Interviewer: The target is a YheU family protein from Bdellovibrio, possibly just one domain of it: MASEKRIALTNFVEIPMTALSDSILSGFIESFVRHHYPSSSESILIQKAIEVRTEIQNKELLIYFDLSDDTVHLIRAAKAYKKAL

The starting nanobody, numbered sequentially along its chain, is: EVQLVESGGGLVQAGGSLRLSCAASGFTISNSVMTWYRQAPGKEREWVAAINDDNTTNYADSVKGRFTISRDNSKNTVYLQMNSLKPEDTAVYYCNVLRLLTGGTFTTYWGQGTQVTVSS

The predicted pose of the binder on its target:
Amino acid sequence: MASEKRIALTNFVEIPMTALSDSILSGFIESFVRHHYPSSSESILIQKAIEVRTEIQNKELLIYFDLSDDTVHLIRAAKAYKKAL
Amino acid sequence: EVQLVESGGGLVQAGGSLRLSCAASGFTISNSVMTWYRQAPGKEREWVAAINDDNTTNYADSVKGRFTISRDNSKNTVYLQMNSLKPEDTAVYYCNVLRLLTGGTFTTYWGQGTQVTVSS
């Protein structure tokens, strides 16, 4: 079995970054990094936020609605797939 | 508690116009990101347009210049004015609210959808 875990997107809907104003996207990213790096200094959080924004812009991170529970996720594109068959 | 009800769909000839409405209840739309998505048969639901809490609007490239999203906070209602309709615009159109919660997660609610059919 491959060691890489993939995430099926069967019930997910993408939110393109262009759907969000710059202020809303920045708030989402800030909140995401604060939850994932809660002990980090403010300067580290700012650096992480810049990295996350860049990864979303490059489509390395994708923003999705999960239709099964109405939540929003950041999913790494390399781990995501659609079940074609 | 929270409900979104879409209306205004129907059958229209190519080149025609429709105005969709999304009436919200159980929350106030003025502090939310309101969006329209659409889903054609056999295809994935795709983003169409958004109006943010500061009234900034954004559109998918496929509809830019033809569709206009707006809202009327006094009626707690979001609109999608669709002009110059094409057969490829045929889909169920869904209204969605995206709310940023304290703690950095979003929560979302969807309407049941309204059918738009554009005949050639």
């Amino acid at each position: 079995m491959a060691s890489e875990k993939r995430i099926a997107l069967t019930n997910f809907v993408e939110i393109p970054m262009t759907a969000l104003s710059d202020s809303i996207l920045s708030g989402f990213i800030e909140s995401f990094v604060r939850h994932h790096y809660p002990s980090s200094s403010e300067s580290i959080l700012i650096q992480k936020a810049i990295e996350v924004r860049t990864e979303i812009q490059n489509k390395e991170l994708l923003i999705y609605f999960d239709l099964s529970d109405d939540t929003v996720h950041l999913i790494r594109a390399a781990k995501a797939y659609k079940k074609a068959l | 508690e929270v409900q979104l009800v879409e209306s205004g769909g129907g059958l229209v000839q190519a080149g025609g116009s429709l105005r969709l409405s999304c009436a919200a209840s159980g929350f106030t739309i003025s502090n939310s990101v309101m969006t329209w998505y659409r889903q054609a048969p056999g295809k994935e639901r795709e983003w169409v347009a958004a109006i943010n809490d500061d009234n900034t609007t954004n559109y998918a490239d496929s509809v830019k210049g033809r569709f206009t999203i707006s809202r009327d906070n006094s009626k707690n209602t979001v609109y999608l004015q669709m002009n110059s309709l094409k057969p490829e615009d045929t889909a169920v159109y869904y209204c969605n609210v995206l709310r940023l919660l304290t703690g950095g997660t979003f929560t979302t609610y969807w309407g049941q959808g309204t059918q738009v059919t554009v005949s050639s």

Designer: All structures and binding changes here come from a computer model that predicts and assesses interfaces, and none is measured.

Interviewer: The first design changes Asn52 to Gly in the binder's CDR2. What happens?

Designer: Predicted binding is much weaker. Asn52 hydrogen-bonds to the backbone of the target's Ala19 and Ser21 and rests against Leu20 and Ser21. Glycine has no side chain to do either job, and the variant cannot be placed on the target with confidence. Emptying this position probably removes an anchor, so the starting design remains our template, the best sequence so far.

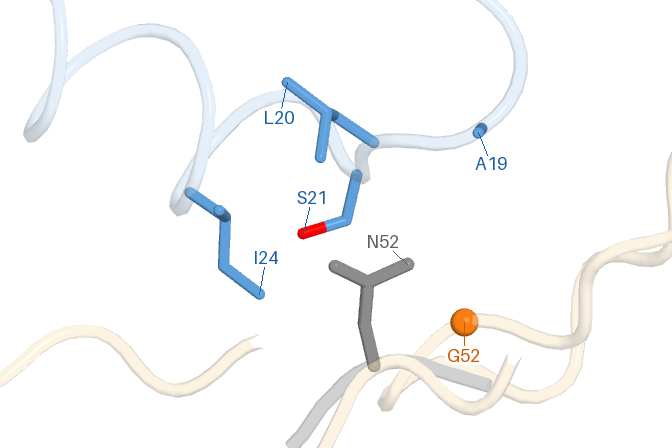
Asn52 to Gly beside the target's Ala19, Leu20, Ser21 and Ile24, with the old side chain gray, the new one orange and target residues blue, as in the other close-ups. These views use one predicted model apiece and draw its polar contacts as dashes; the discussion ignores those that don't recur across predictions.

Interviewer: What about Asn58 to Tyr, in the same loop?

Designer: That is predicted to weaken binding greatly. Asn58 lies against the target's Thr18 and hydrogen-bonds to its backbone. A short amide suits such a close approach, whereas tyrosine carries its polar group at the far end of a bulky ring. It may lose the bond and crowd the site, though there is no reliable bound structure to show this. Asn58 stays.

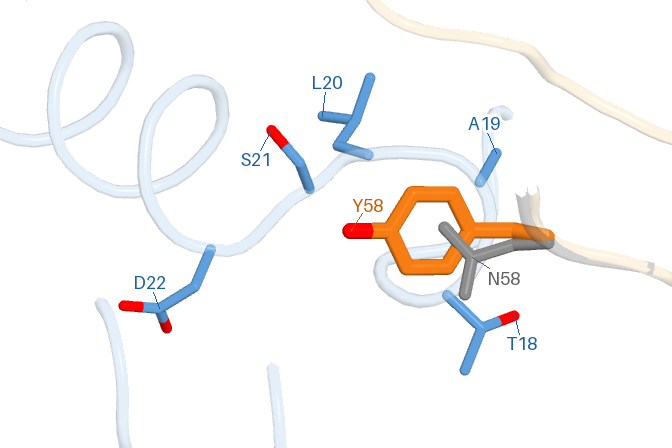
Asn58 to Tyr, laid onto the earlier design's pose, near the target's Thr18, Ala19, Leu20, Ser21 and Asp22.

Interviewer: In CDR3, how does Phe106 to Thr fare?

Designer: It is predicted to weaken binding. The phenylalanine ring sits against the target's Ile24, Phe28 and Val72, a hydrophobic patch well suited to a large nonpolar side chain. Threonine is shorter and partly polar, so it presumably cannot cover that surface. Its own contacts are unknown because the variant's placement is uncertain, and the template keeps Phe106.

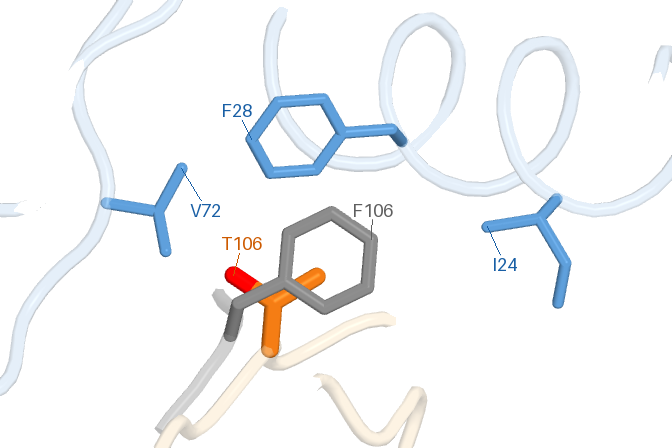
Phe106 to Thr with the target's Ile24, Phe28 and Val72.

Interviewer: And Asn96 to Gly, at the base of CDR3?

Designer: Predicted binding is essentially unchanged. Asn96 touches the target's Phe65, while glycine makes no lasting contact. The binder's Tyr37, Leu98, Thr108 and Trp110 also meet that ring in the template, so the polar asparagine may add little. With nothing gained, the replacement is not carried forward.

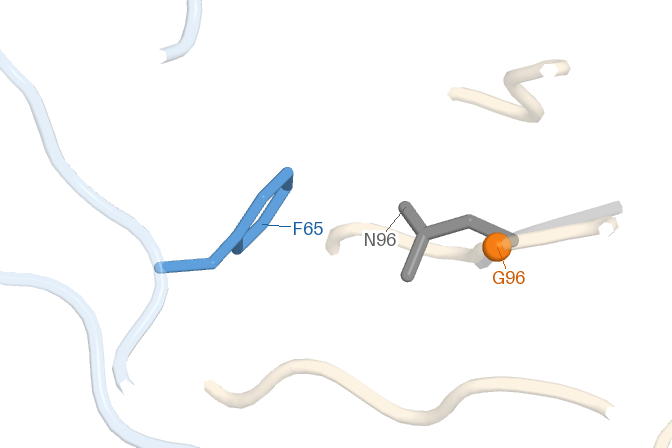
Asn96 to Gly beside the target's Phe65.

Interviewer: Further along CDR3, what does Thr108 to Leu do?

Designer: Predicted binding becomes much stronger. Threonine lies against the target's Phe65 and Asp70, with a hydrogen bond between its backbone and that of Asp70. Leucine gives up the Asp70 contacts, keeps Phe65 and reaches Ile15. A flexible, nonpolar side chain plausibly suits those hydrophobic partners better.

The surroundings shift too. The binder's Tyr37, Asn96 and Leu98 leave Phe65, while Leu98 meets the target's Ile24, Arg45 meets Leu67, and the backbone of Gly103 hydrogen-bonds to Ser31. Some of the benefit may come from that rearrangement. This design becomes the template.

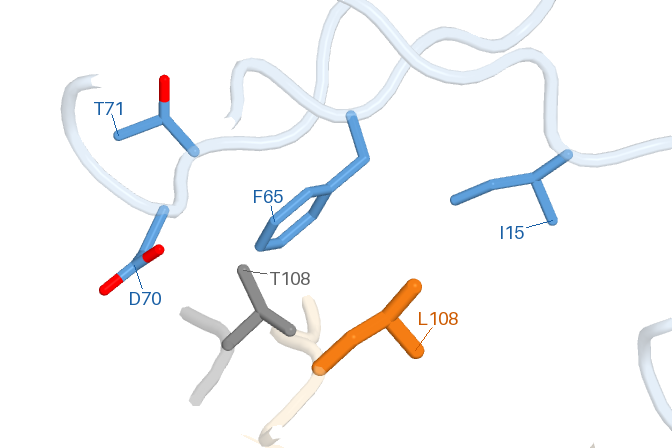
Thr108 to Leu among the target's Ile15, Phe65, Asp70 and Thr71.

Interviewer: On that template, what comes of Gly104 to Tyr in CDR3?

Designer: The replacement is predicted to weaken binding sharply. Gly104 only grazes the target's Gly27, Phe28 and Ser31. Tyrosine rests against Ser31 and His35 and makes a backbone hydrogen bond to Ser31, and the binder's Tyr37 and Asn52 gain bonds to the target backbone at Glu14 and Ser21, respectively. But Gly103 loses its bond to Ser31, Leu98 comes off Ile24, and Trp47 comes off Thr18. Accommodating the ring seems to disturb the wider fit, so glycine stays.

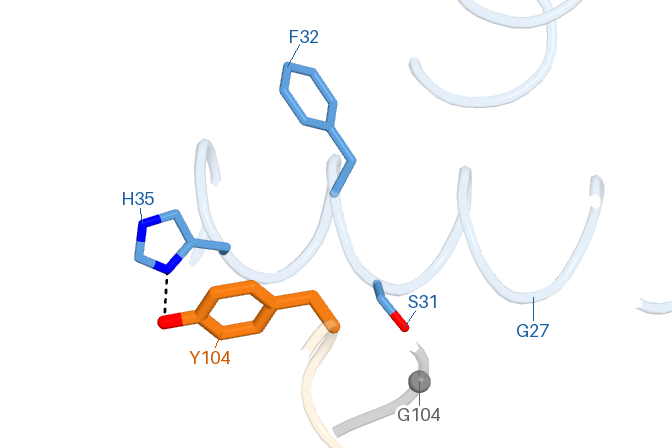
Gly104 to Tyr near the target's Gly27, Ser31, Phe32 and His35.

Interviewer: How does Gly104 to Phe compare with the template?

Designer: Here too, predicted binding is far weaker. Phenylalanine touches the target's Ser31 and bonds to it through the backbone, without tyrosine's His35 contact. The gains and losses elsewhere match those with tyrosine, which suggests that the hydroxyl is not the problem. The design is set aside.

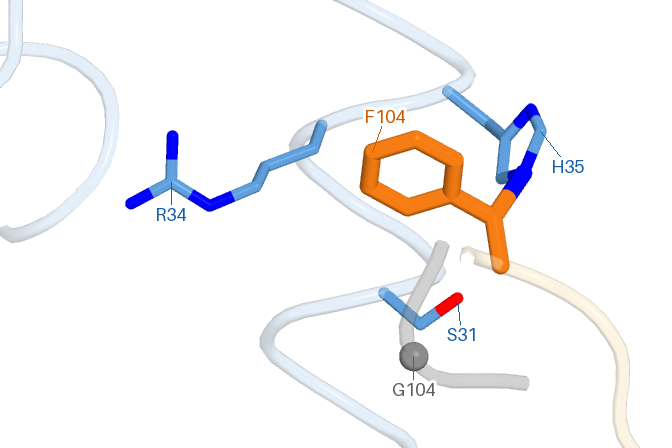
Gly104 to Phe, with the old binder laid onto the new pose, near the target's Ser31, Arg34 and His35.

Interviewer: And Gly104 to Asn?

Designer: A large drop in binding is predicted. Asparagine settles against the target's Gly27, where glycine only brushes the surface. That contact alone does not explain the drop, but it shows that a smaller, polar side chain also fares poorly. The template is unchanged.

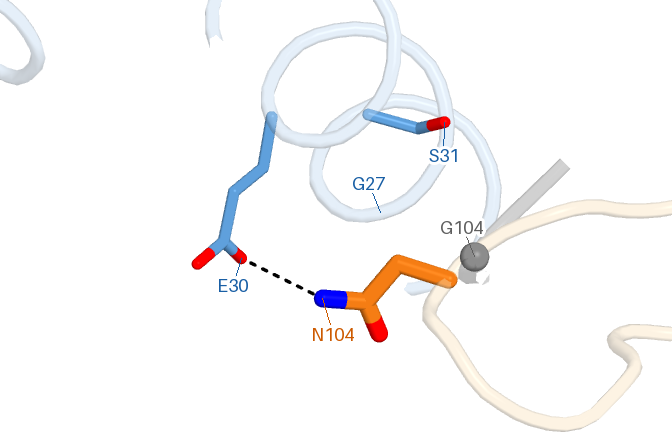
Gly104 to Asn beside the target's Gly27, Glu30 and Ser31.

Interviewer: What is the result for Gly104 to Thr?

Designer: It is predicted to weaken binding severely, and no dependable bound arrangement emerges. Aromatic, amide and branched side chains all do badly here. My inference is that CDR3 needs glycine's tiny size to pass the target's helix around Gly27 and Ser31, or needs a backbone bend that other residues adopt less easily. Gly104 is retained.

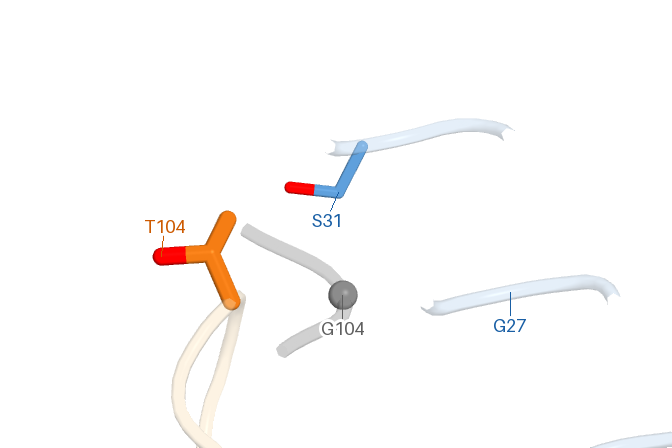
Gly104 to Thr, laid onto the earlier design's pose, with the target's Gly27 and Ser31.

Interviewer: Back in CDR2, what does Asn52 to Phe give?

Designer: Stronger predicted binding. In the current template, Asn52 merely rests against the target's Ser21, without the hydrogen bonds it makes in the starting design. Phenylalanine spreads across Ala19, Leu20 and Ser21, although the binder's Val33 loses its hold on Ile24 and Ala50 on Ala19. The broad ring probably covers this stretch better. Together with the glycine result, obtained on the starting design, this suggests that the position needs a side chain that fills the space, and it need not be polar. Phe52 joins Leu108 in the template.

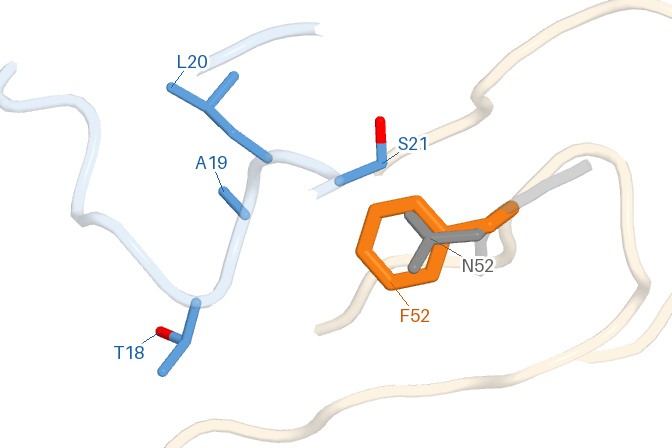
Asn52 to Phe against the target's Thr18, Ala19, Leu20 and Ser21.

Interviewer: What happens with Val33 to His, in CDR1?

Designer: This is predicted to strengthen binding. By now valine only skims the target's Ala19 and Ile24. Histidine reaches further, lying against Leu20 and hydrogen-bonding to the backbone of Ala19. Its ring offers both a flat surface and polar nitrogens, which likely suits a spot where exposed backbone adjoins a hydrophobic side chain. The binder's Ala50 also regains Ala19, and Leu100 meets Ile24. His33 is carried into the template.

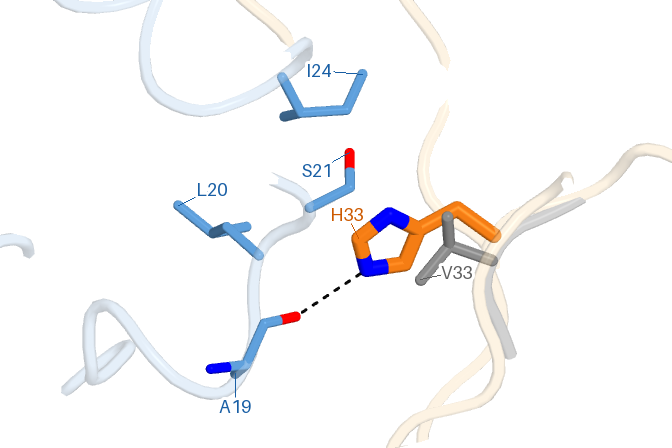
Val33 to His with the target's Ala19, Leu20, Ser21 and Ile24.

Interviewer: Returning to CDR3, how about Leu108 to Tyr?

Designer: Binding is predicted to be far weaker. Tyrosine keeps the target's Phe65, touches Asp70 and hydrogen-bonds to the backbone of Asp66, but it abandons leucine's contact with Ile15. The binder's Phe106 also loses Ile15, Leu98 loses Ile24, and Arg45 loses Leu67. The new bond apparently cannot repay the lost packing. Both threonine and tyrosine miss Ile15 here, which points to that contact as part of leucine's advantage. Leu108 remains.

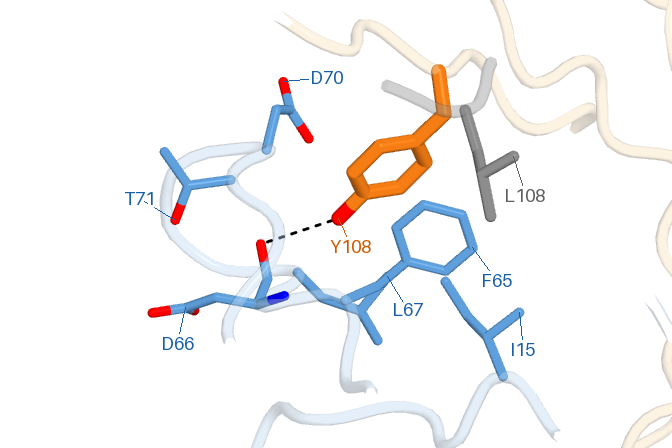
Leu108 to Tyr among the target's Ile15, Phe65, Asp66, Leu67, Asp70 and Thr71.

Interviewer: And Thr102 to Ser, also in CDR3?

Designer: Predicted binding stays about the same. Neither residue makes a persistent contact with the target, so removing a methyl group probably changes little at the interface. The template keeps threonine.

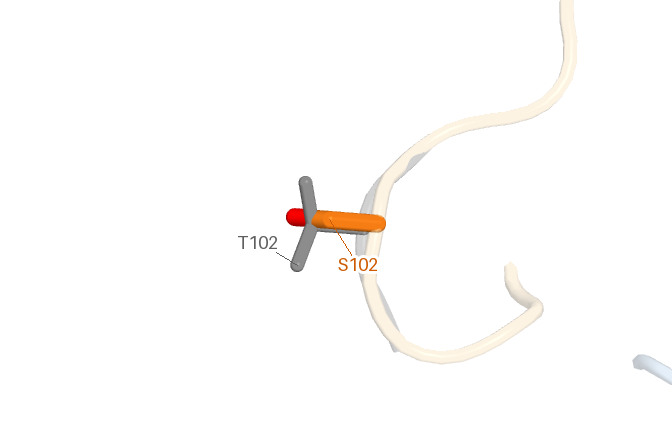
Thr102 to Ser, with no target residue near enough to be drawn.

Interviewer: What does Thr105 to Arg do in that loop?

Designer: It makes no appreciable difference to predicted binding. Threonine lightly touches the target's Phe28 and Ser31, and arginine only brushes Ser31, finding no partner for its charge. The neighboring Gly104 gains a backbone-to-backbone hydrogen bond with Phe28, but that brings no clear benefit, and the replacement is not adopted.

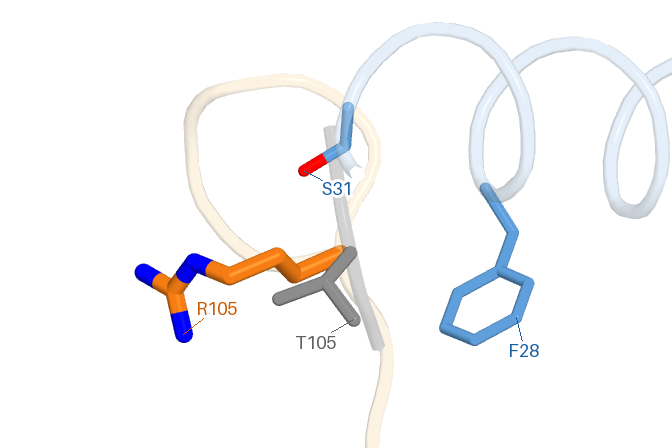
Thr105 to Arg near the target's Phe28 and Ser31.

Interviewer: In CDR1, what about Ser30 to Arg?

Designer: The predicted strength of binding holds level. Neither serine nor the longer arginine engages the target steadily. The binder's framework residue Glu44 stops packing against the target's Lys82, with no evident cost. Ser30 stays.

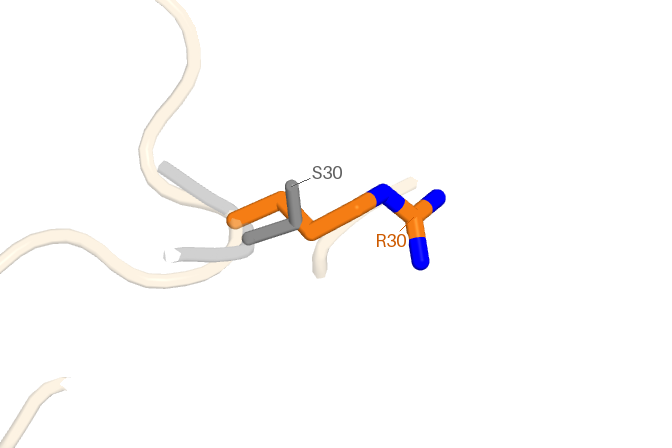
Ser30 to Arg, with no target residue close enough to appear.

Interviewer: And Ile29 to Val, next door?

Designer: Again, predicted binding is much the same. Both side chains are branched and hydrophobic, and neither keeps contact with the target. Here too the binder's Glu44 loses its packing against the target's Lys82, suggesting that this packing matters little. The template keeps Ile29.

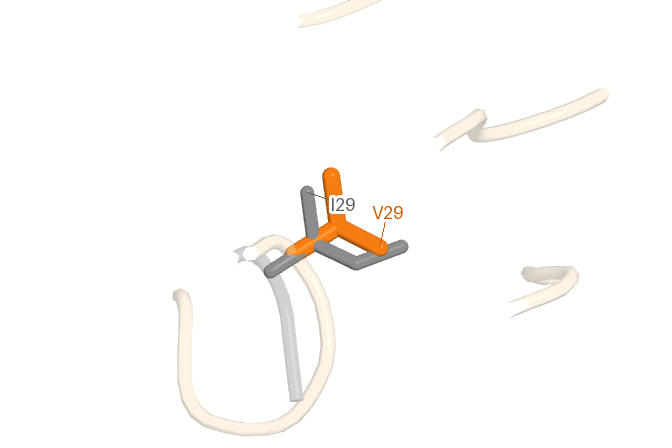
Ile29 to Val, with no target residue within drawing range.

Interviewer: Which design comes out best overall?

Designer: The one combining Thr108 to Leu, Asn52 to Phe and Val33 to His. Its interface is modelled with confidence, and its predicted binding is much stronger than that of the starting nanobody.

Its sequence is: EVQLVESGGGLVQAGGSLRLSCAASGFTISNSHMTWYRQAPGKEREWVAAIFDDNTTNYADSVKGRFTISRDNSKNTVYLQMNSLKPEDTAVYYCNVLRLLTGGTFTLYWGQGTQVTVSS

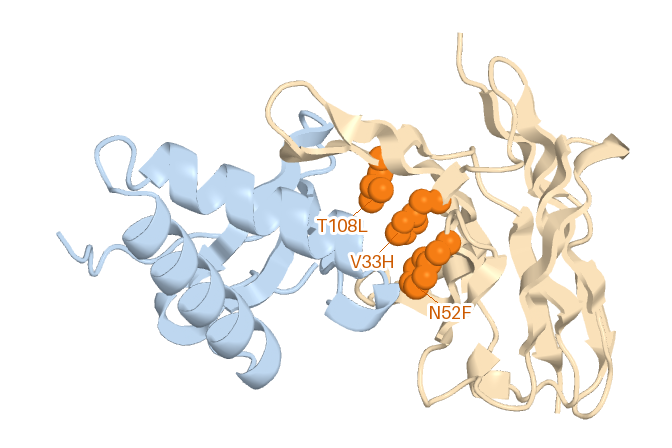
The whole final complex, with the target pale blue, the binder pale orange and the side chains that differ from the start as orange spheres.

Interviewer: So what does this target want from a binder?

Designer: The predictions favor close hydrophobic packing from CDR3: leucine at binder position 108 against the target's Ile15 and Phe65, and a large nonpolar ring at 106 against Ile15, Leu20, Ile24, Phe28 and Val72. Leu98 and Leu100 add cover for Ile24.

Along the target's Thr18 to Ser21, they favor a mix of rings and backbone hydrogen bonds, with phenylalanine at binder position 52, histidine at 33 and the short amide of Asn58. The framework's Tyr37, Arg45, Trp47 and Trp110 supply further packing, and Glu44 forms a salt bridge with the target's Lys82, though none of these is itself varied.

The predictions argue against replacing the binder's Gly104, stripping position 52 to glycine, shrinking 106 to threonine, or putting tyrosine at 58 or 108. The replacements tried at 29, 30, 96, 102 and 105 make little difference. Above all, they favor keeping the existing packing intact over adding a hydrogen bond at its expense.